# Designing an antibody against a plant assembly factor

The target is NADH dehydrogenase [ubiquinone] 1 alpha subcomplex assembly factor 3, from a flowering plant.

Target sequence: MEFEFLGMQMNSISGGFFRFDETSFKVNGVKYEGSLLCVGNLLMSWSPRNFSQITTDSLSIFQTVRPIPELLIVGCGRYNHPLNPQVRQFIKSIGMKLEILDSRNAASTYNILNEEGRIVAAALLPYGVTS

Starting antibody Fv: VH: EVQLQESGPSLVKPSQTLSLTCSVTGDSVSRIRWSWIRKFPGNKLEYMGYINAWGSTYYHPSLKSRISITRDTSKNQHYLQLSSVTTEDTATYYCANGGLFYWGEGTLVTVSA VL: DIVLTQSPATLSVTPGDSVSLSCRASQSGSSKLHWYQQKSHESPRLLIKYNNILFSGIPSRFSGSGSGTDFTLSINSVETEDFGMYFCQQRYNGDYTFGGGTKLEIK

Structure prediction before any mutation:
Amino acid sequence: MEFEFLGMQMNSISGGFFRFDETSFKVNGVKYEGSLLCVGNLLMSWSPRNFSQITTDSLSIFQTVRPIPELLIVGCGRYNHPLNPQVRQFIKSIGMKLEILDSRNAASTYNILNEEGRIVAAALLPYGVTS
Amino acid sequence: EVQLQESGPSLVKPSQTLSLTCSVTGDSVSRIRWSWIRKFPGNKLEYMGYINAWGSTYYHPSLKSRISITRDTSKNQHYLQLSSVTTEDTATYYCANGGLFYWGEGTLVTVSA
Amino acid sequence: DIVLTQSPATLSVTPGDSVSLSCRASQSGSSKLHWYQQKSHESPRLLIKYNNILFSGIPSRFSGSGSGTDFTLSINSVETEDFGMYFCQQRYNGDYTFGGGTKLEIK
């Protein structure tokens, strides 16, 4: 799975603007189209465009990142969906906890935990994604 | 309970490098983000930057050319270096956890010839 | 960038009075606002997190309210230990910003 670096510093994901931009996120005042992967200070484009495209390959960076995040927050788009058991087991095998939410709640939860200084990562589909 | 304590010289000459240590107990330097903040005469607070669990840093843009934040996980300490100081860098310096929920006692650093 | 404007700059009161301290953000954001107290010769102490959540160990006479750009710290029946500086703080677009502070002093 290829990842595109979008920025070197990542402090928060603004959920307030995506209500009007269902295909994008606003991060540190900058708008990004499509899915995002946030790990540490890295903000990357993420290849899944819908929930069914979230695979172990799409999350393979977590096999190499050190230290591993304590929690991965997955934003499923507009609705909360149960994540594929194979993907869930993959994340567990790395040693991360997993939280699966709609993308608005996922971004909001990431921001709160990141503001508290916790080691969290986010993998977010745009809010407008329904499947 | 997280406890933080700043240490370092209280007087620094202009053009020198200010160097401070934050010693942490009750949590690990490697587990969460750790911050430096300073308070100027006149009660203005300025966030300086952080180091996160991955060893990556964020620096306030006004300081980016002069600031370095590092850590030593074996000593459970993190460090602030501010180069090329002037009298305008006279302030009380604090370390804090990443959420700024817990602050150290602060250390006054005076920059004077 | 965001600017947090606190008013009034100084507030003189008698113990037992109830007061409100204002913090106004120059732009609306999704990040929540935090309130700190700093007494003379002490470090800042968190009072209110995320606009209106009382931090552990803080007396219930303190409360926070507001959203968007307008935020208020309220102190019901000021006590003598409450005099000092009060700061608001918000993280906005990755940057941490403090307000200029309000000094609460005895009349």
């Amino acid at each position: 799975m290829e990842f595109e670096f979008l920025g070197m510093q990542m402090n928060s994901i603004s959920g307030g603007f995506f209500r009007f931009d269902e295909t994008s996120f606003k991060v540190n005042g900058v708008k990004y189209e499509g899915s995002l992967l946030c790990v540490g200070n890295l903000l990357m484009s993420w290849s899944p465009r819908n929930f069914s495209q979230i695979t172990t390959d799409s999350l393979s960076i977590f096999q190499t990142v050190r230290p591993i995040p304590e929690l991965l927050i997955v934003g499923c788009g507009r609705y909360n969906h149960p994540l594929n058991p194979q993907v869930r087991q993959f994340i567990k095998s790395i040693g991360m906890k997993l939280e699966i939410l709609d993308s608005r709640n996922a971004a909001s939860t990431y921001n709160i935990l990141n503001e508290e200084g916790r080691i969290v990562a986010a993998a977010l589909l745009p809010y407008g994604v329904t499947s | 309970e997280v406890q933080l304590q700043e240490s370092g010289p209280s007087l620094v000459k202009p053009s020198q490098t200010l160097s401070l240590t934050c010693s942490v107990t009750g949590d690990s330097v490697s587990r969460i983000r750790w911050s430096w903040i300073r308070k100027f005469p006149g009660n203005k607070l300025e966030y300086m930057g952080y180091i996160n669990a991955w060893g990556s840093t964020y620096y306030h843009p006004s300081l980016k050319s002069r600031i370095s934040i590092t850590r030593d996980t074996s000593k459970n300490q993190h460090y602030l270096q501010l180069s090329s100081v002037t009298t305008e860098d006279t302030a009380t310096y604090y370390c804090a956890n990443g959420g700024l929920f817990y602050w150290g006692e602060g250390t006054l650093v005076t920059v004077s010839a | 960038d965001i600017v947090l404007t606190q008013s009034p700059a100084t507030l003189s009161v008698t113990p037992g009075d109830s007061v409100s301290l204002s913090c106004r953000a120059s732009q609306s954001g999704s990040s929540k606002l935090h309130w700190y107290q700093q007494k003379s010769h002490e470090s800042p102490r968190l009072l209110i997190k995320y606009n209106n959540i009382l931090f552990s160990g803080i007396p219930s006479r303190f409360s926070g309210s507001g959203s968007g750009t307008d935020f208020t710290l309220s102190i019901n029946s000021v006590e003598t230990e409450d005099f000092g500086m009060y700061f608001c703080q918000q993280r906005y677009n990755g940057d941490y910003t403090f307000g200029g502070g309000t000094k609460l002093e005895i009349k």

The site includes a helix bearing I112, N114, E115 and E116, loops bearing N41, P67 and P69, and the strand residue I119. Antibody residues are prefixed H: (heavy) or L: (light), target residues have no prefix, and numbering is sequential along each chain.

All structures and binding effects here are computed, and none has been checked by experiment. Each mutant is made from, and compared with, the best design so far, called the template.

## 1. H:N52L

Problem: In CDR-H2, H:N52 hydrogen-bonds to N41. What happens with leucine here?

Solution: Computed binding goes down, and the template stays. The mutant cannot be placed reliably on the target. Leucine's side chain cannot hydrogen-bond, which may explain the loss.

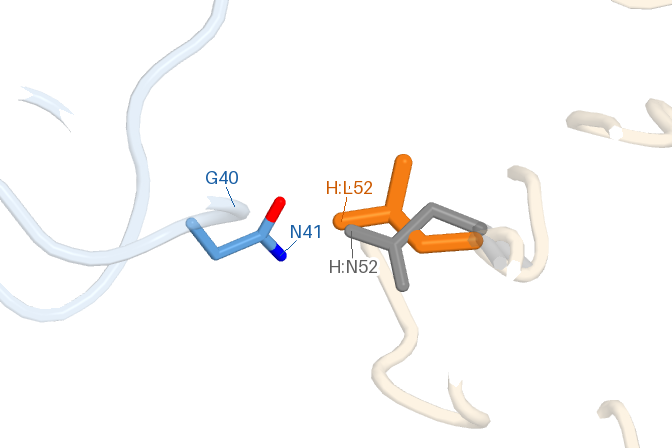
H:N52L laid onto the template's pose near G40 and N41, with the old side chain gray, the new one orange and target residues blue. These views use one predicted model apiece and draw its polar contacts as dashes; only those that persist from model to model count as bonds in the text.

## 2. H:A53I

Problem: Next door, H:A53 rests against I119. How does the larger isoleucine fare?

Solution: The substitution is predicted to be harmful and is dropped. With no dependable pose the cause is uncertain, but a branched side chain may crowd a space that suits a methyl group.

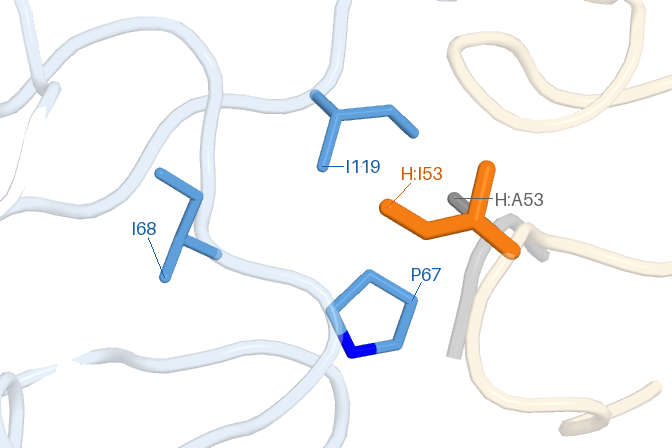
H:A53I beside P67, I68 and I119.

## 3. H:Y58R and H:Y59A

Problem: Further along CDR-H2, H:Y58 grazes Q9, and H:Y59 makes no lasting contact. What do arginine and alanine do in their places?

Solution: The pair is predicted to be harmless but no improvement, so the template stays. Neither new residue engages the target steadily, suggesting that both positions are peripheral. H:W54 trades its P69 contact for a hydrogen bond to the R66 backbone.

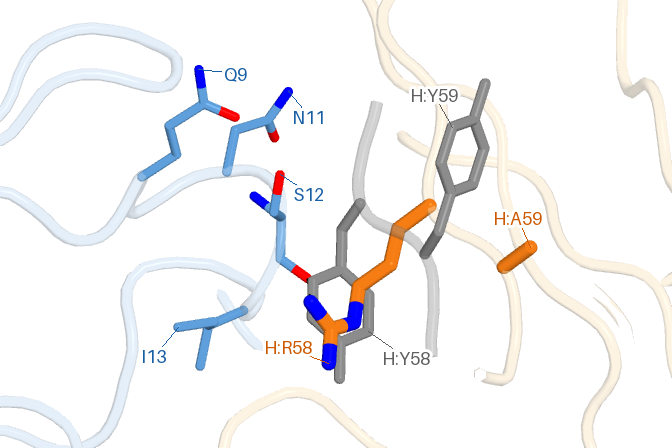
H:Y58R and H:Y59A, with Q9, N11, S12 and I13.

## 4. L:S30T and L:Y50H

Problem: L:S30 in CDR-L1 brushes G15 and G16, while L:Y50 in CDR-L2 lies against I112 and hydrogen-bonds to E116. What follows from threonine and histidine, respectively?

Solution: Predicted affinity rises sharply, and this mutant becomes the template. L:T30 packs against F17. L:H50 keeps the tyrosine's contacts and adds packing against E115 and E116. The pose shifts, and H:R33 loses its hold on G117.

Threonine's extra methyl may suit the aromatic surface, and a compact polar ring may fit the glutamates better. Since the substitutions arrive together, neither can be credited alone.

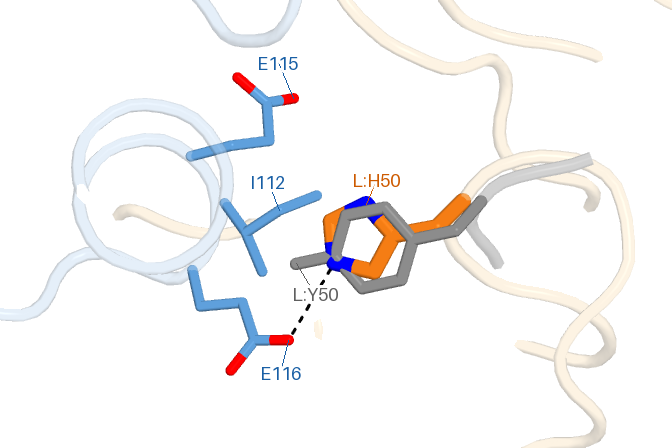
L:Y50H beside I112, E115 and E116.

## 5. H:W54I

Problem: H:W54 in CDR-H2 contacts G40, P67, P69 and I119, and hydrogen-bonds to the P67 backbone. Can isoleucine stand in?

Solution: Computed binding goes down steeply, and tryptophan stays. No trustworthy pose emerges. Isoleucine is also hydrophobic, but it probably cannot cover the same surface, and it lacks the ring NH that can donate a hydrogen bond.

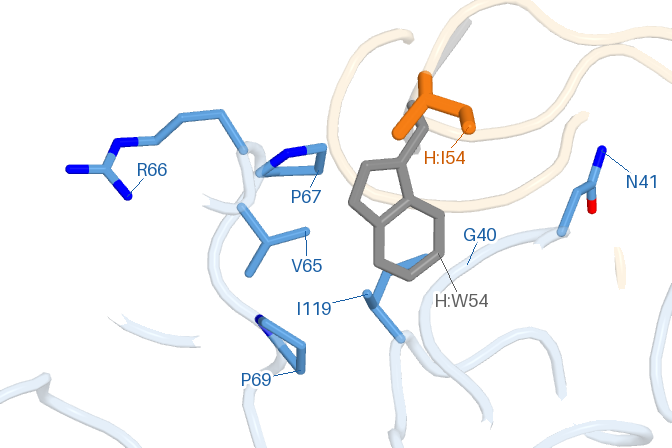
H:W54I, with G40, N41, V65, R66, P67, P69 and I119.

## 6. H:Y50F

Problem: H:Y50 in CDR-H2 has no steady partner in the present template. What does removing its hydroxyl do?

Solution: Predicted affinity holds about level, and tyrosine is retained. H:F50 packs against N11 without evident benefit. The hydroxyl seems dispensable in this pose.

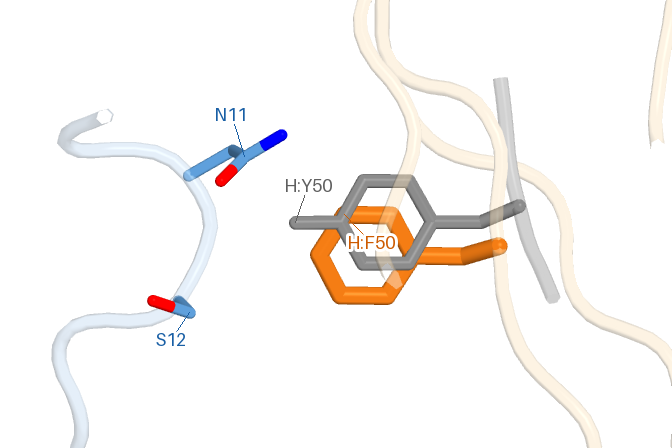
H:Y50F near N11 and S12.

## 7. H:I32R

Problem: H:I32 in CDR-H1 only skims G117 and I119. How does arginine compare?

Solution: The substitution is predicted to be helpful and joins the template. H:R32 lightly touches E70 and I119, and H:W54 gains packing against V65. Attraction to the acidic E70 is a plausible reason, although such faint contacts do not establish it.

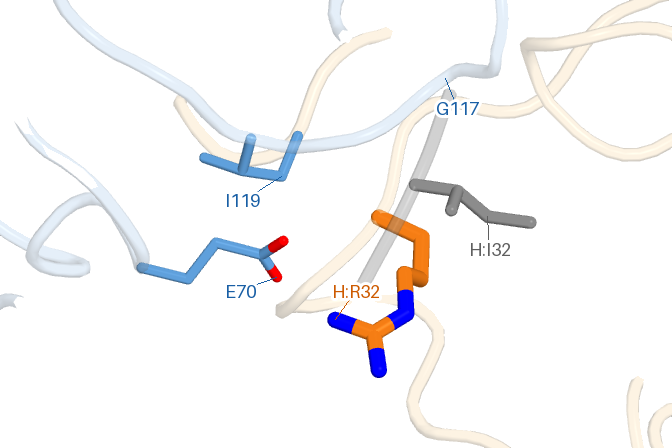
H:I32R, with E70, G117 and I119.

## 8. H:S56Q

Problem: H:S56 in CDR-H2 sits against N41. What changes with the longer glutamine?

Solution: Computed binding goes up, and the substitution is carried forward. H:Q56 keeps the packing and adds a hydrogen bond to the N41 backbone. Its amide probably reaches a partner too distant for serine.

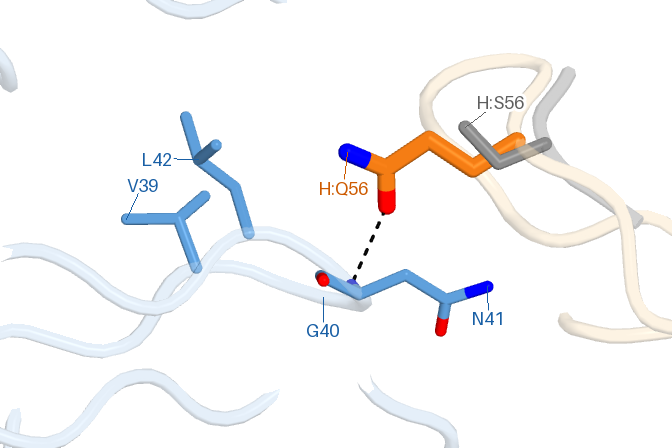
H:S56Q beside V39, G40, N41 and L42.

## 9. H:W54M

Problem: H:W54 now contacts V39, G40, V65, P67, P69 and I119, and still bonds to the P67 backbone. Can flexible methionine do the same job?

Solution: Predicted affinity falls, so the template is unchanged. H:M54 retains V39, P67 and I119 but loses the other contacts and the hydrogen bond. H:R33 gains G117 packing and a bond to the E115 backbone, which apparently do not compensate. As with isoleucine, hydrophobicity seems insufficient without the broad ring and its NH.

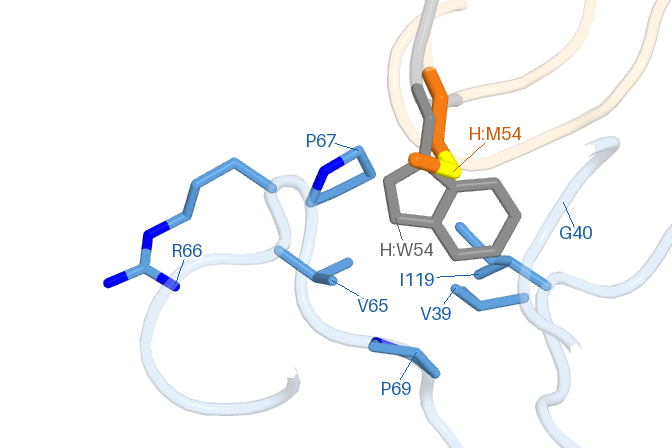
H:W54M, with V39, G40, V65, R66, P67, P69 and I119.

## 10. H:Y58L

Problem: H:Y58 now lies in light contact with S14 and N41. What is the effect of leucine?

Solution: Computed binding stays about the same, as does the template. H:L58 has no lasting partner, so the tyrosine's glancing contacts probably contribute little.

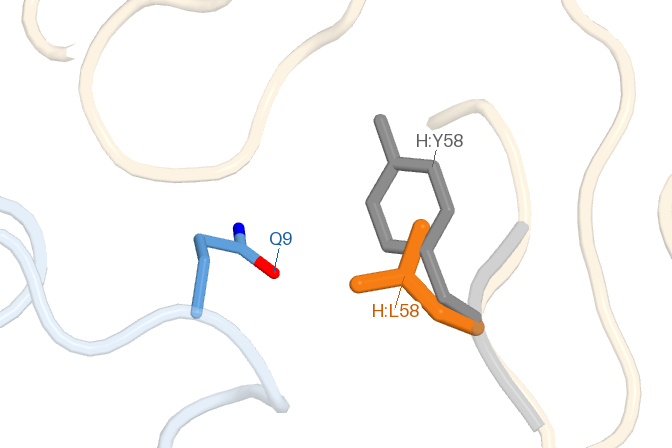
H:Y58L near Q9, with the template laid onto the mutant's pose.

## 11. H:Y50N and H:Y58R

Problem: In the current template, H:Y50 both packs against N41 and hydrogen-bonds to it, while H:Y58 brushes S14 and N41. How do asparagine and arginine, respectively, perform?

Solution: The pair is predicted to be harmful and is set aside. H:N50 makes no steady contact, and H:R58 only grazes M1 and N28. Position H:58 has tolerated change before, so the shorter reach at H:50 is the likelier cause, though this mutant does not isolate it.

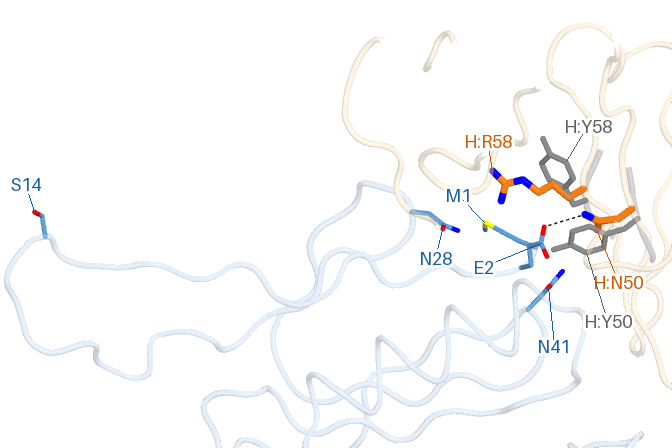
H:Y50N and H:Y58R, with M1, E2, S14, N28 and N41.

## 12. H:R33F

Problem: H:R33 in CDR-H1 hydrogen-bonds to both the side chain and backbone of N114. What does phenylalanine do here?

Solution: Predicted affinity falls a long way, and arginine stays. H:F33 hardly reaches N114, and the pose shifts. The H:R32 salt bridge to E70, present in the template, disappears, as do the L:H34 and L:H50 contacts with E115. New contacts form with R66, M8 and N28, but bulk apparently cannot replace arginine's hydrogen-bond donors.

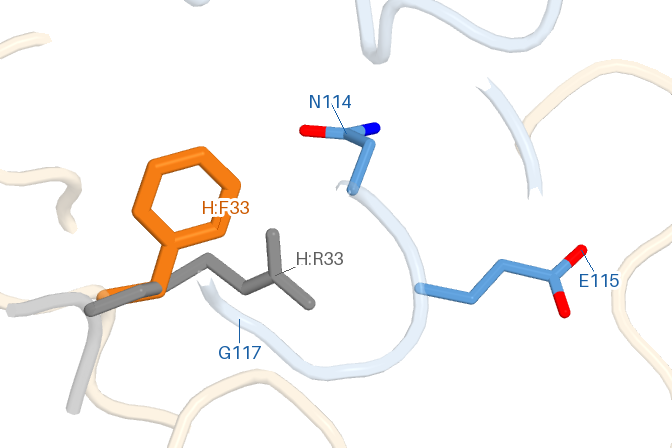
H:R33F beside N114, E115 and G117.

## 13. H:R33G

Problem: What if glycine replaces H:R33, removing the side chain that bonds to N114?

Solution: This is predicted to be very harmful and is not kept. H:G33 has no steady contact, and the pose moves again, with H:W54 bonding to the R66 backbone. Since both bulky and tiny replacements do badly, the N114 hydrogen bonds probably help hold the antibody in position.

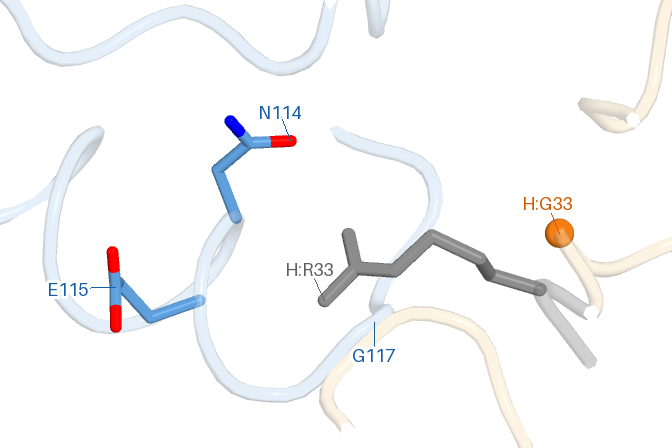
H:R33G, with N114, E115 and G117.

## 14. H:Y50A

Problem: H:Y50 packs against and hydrogen-bonds to N41. How does alanine fare as a single substitution?

Solution: Computed binding goes down, and the template stands. H:A50 loses steady contact, and the pose shifts. Together with the asparagine and phenylalanine mutants, this suggests that the ring matters. The hydroxyl's value remains open, because phenylalanine was tried in a template without the N41 bond.

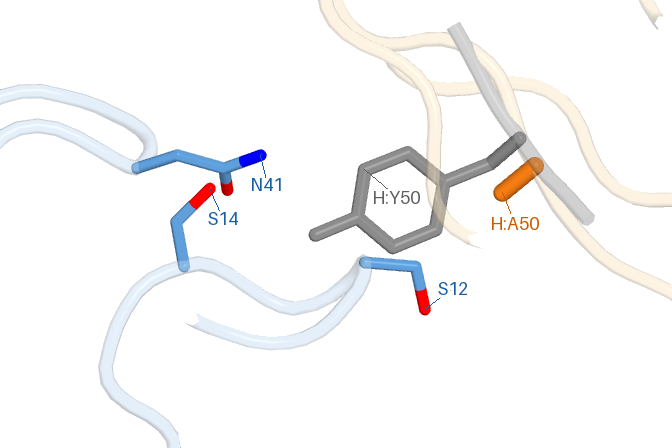
H:Y50A near S12, S14 and N41.

## 15. L:R91N

Problem: L:R91 in CDR-L3 hydrogen-bonds to S14, packs against E115 and forms a salt bridge with it. What happens with asparagine?

Solution: Predicted affinity falls, and arginine is retained. L:N91 makes only slight contact with E115. Short and neutral, it forms no salt bridge and presumably cannot span both partners.

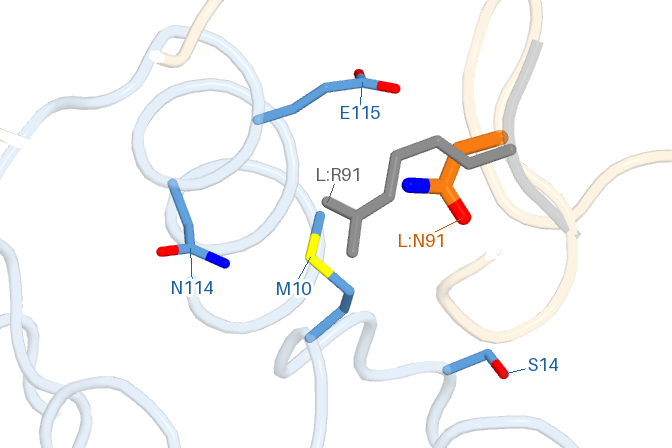
L:R91N, with M10, S14, N114 and E115.

## The resulting design

The best design is mutant 8, carrying L:S30T, L:Y50H, H:I32R and H:S56Q. Its modelled interface is confident, and its predicted binding is far better than the starting antibody's.

Final sequence: VH: EVQLQESGPSLVKPSQTLSLTCSVTGDSVSRRRWSWIRKFPGNKLEYMGYINAWGQTYYHPSLKSRISITRDTSKNQHYLQLSSVTTEDTATYYCANGGLFYWGEGTLVTVSA VL: DIVLTQSPATLSVTPGDSVSLSCRASQSGTSKLHWYQQKSHESPRLLIKHNNILFSGIPSRFSGSGSGTDFTLSINSVETEDFGMYFCQQRYNGDYTFGGGTKLEIK

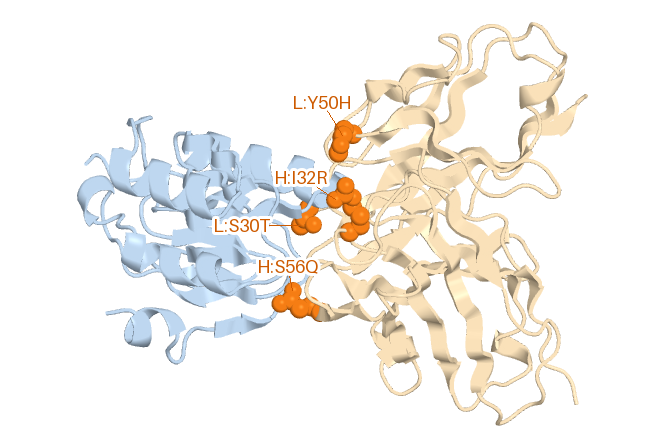
The whole final complex, with the target pale blue, the antibody pale orange and side chains that differ from the start as orange spheres.

## What this target wants

The predictions favor tryptophan at H:54, covering the hydrophobic patch around P67 and I119 and bonding to the backbone. Along the helix they favor long, positively charged hydrogen-bond donors: H:R33 for N114 and L:R91 for E115. Another arginine, H:R32, pairs with E70.

Around N41, they favor an aromatic ring at H:50 and glutamine's reach at H:56. L:H50, against I112 and the glutamates, and L:T30, which ends up against F18, are supported only as a pair.

Positions H:58 and H:59 appear tolerant, with no predicted gain from the changes tried. The models argue against aliphatic replacements for H:W54, giving up the arginines at H:33 or L:91, shrinking H:Y50, and placing leucine at H:52 or isoleucine at H:53.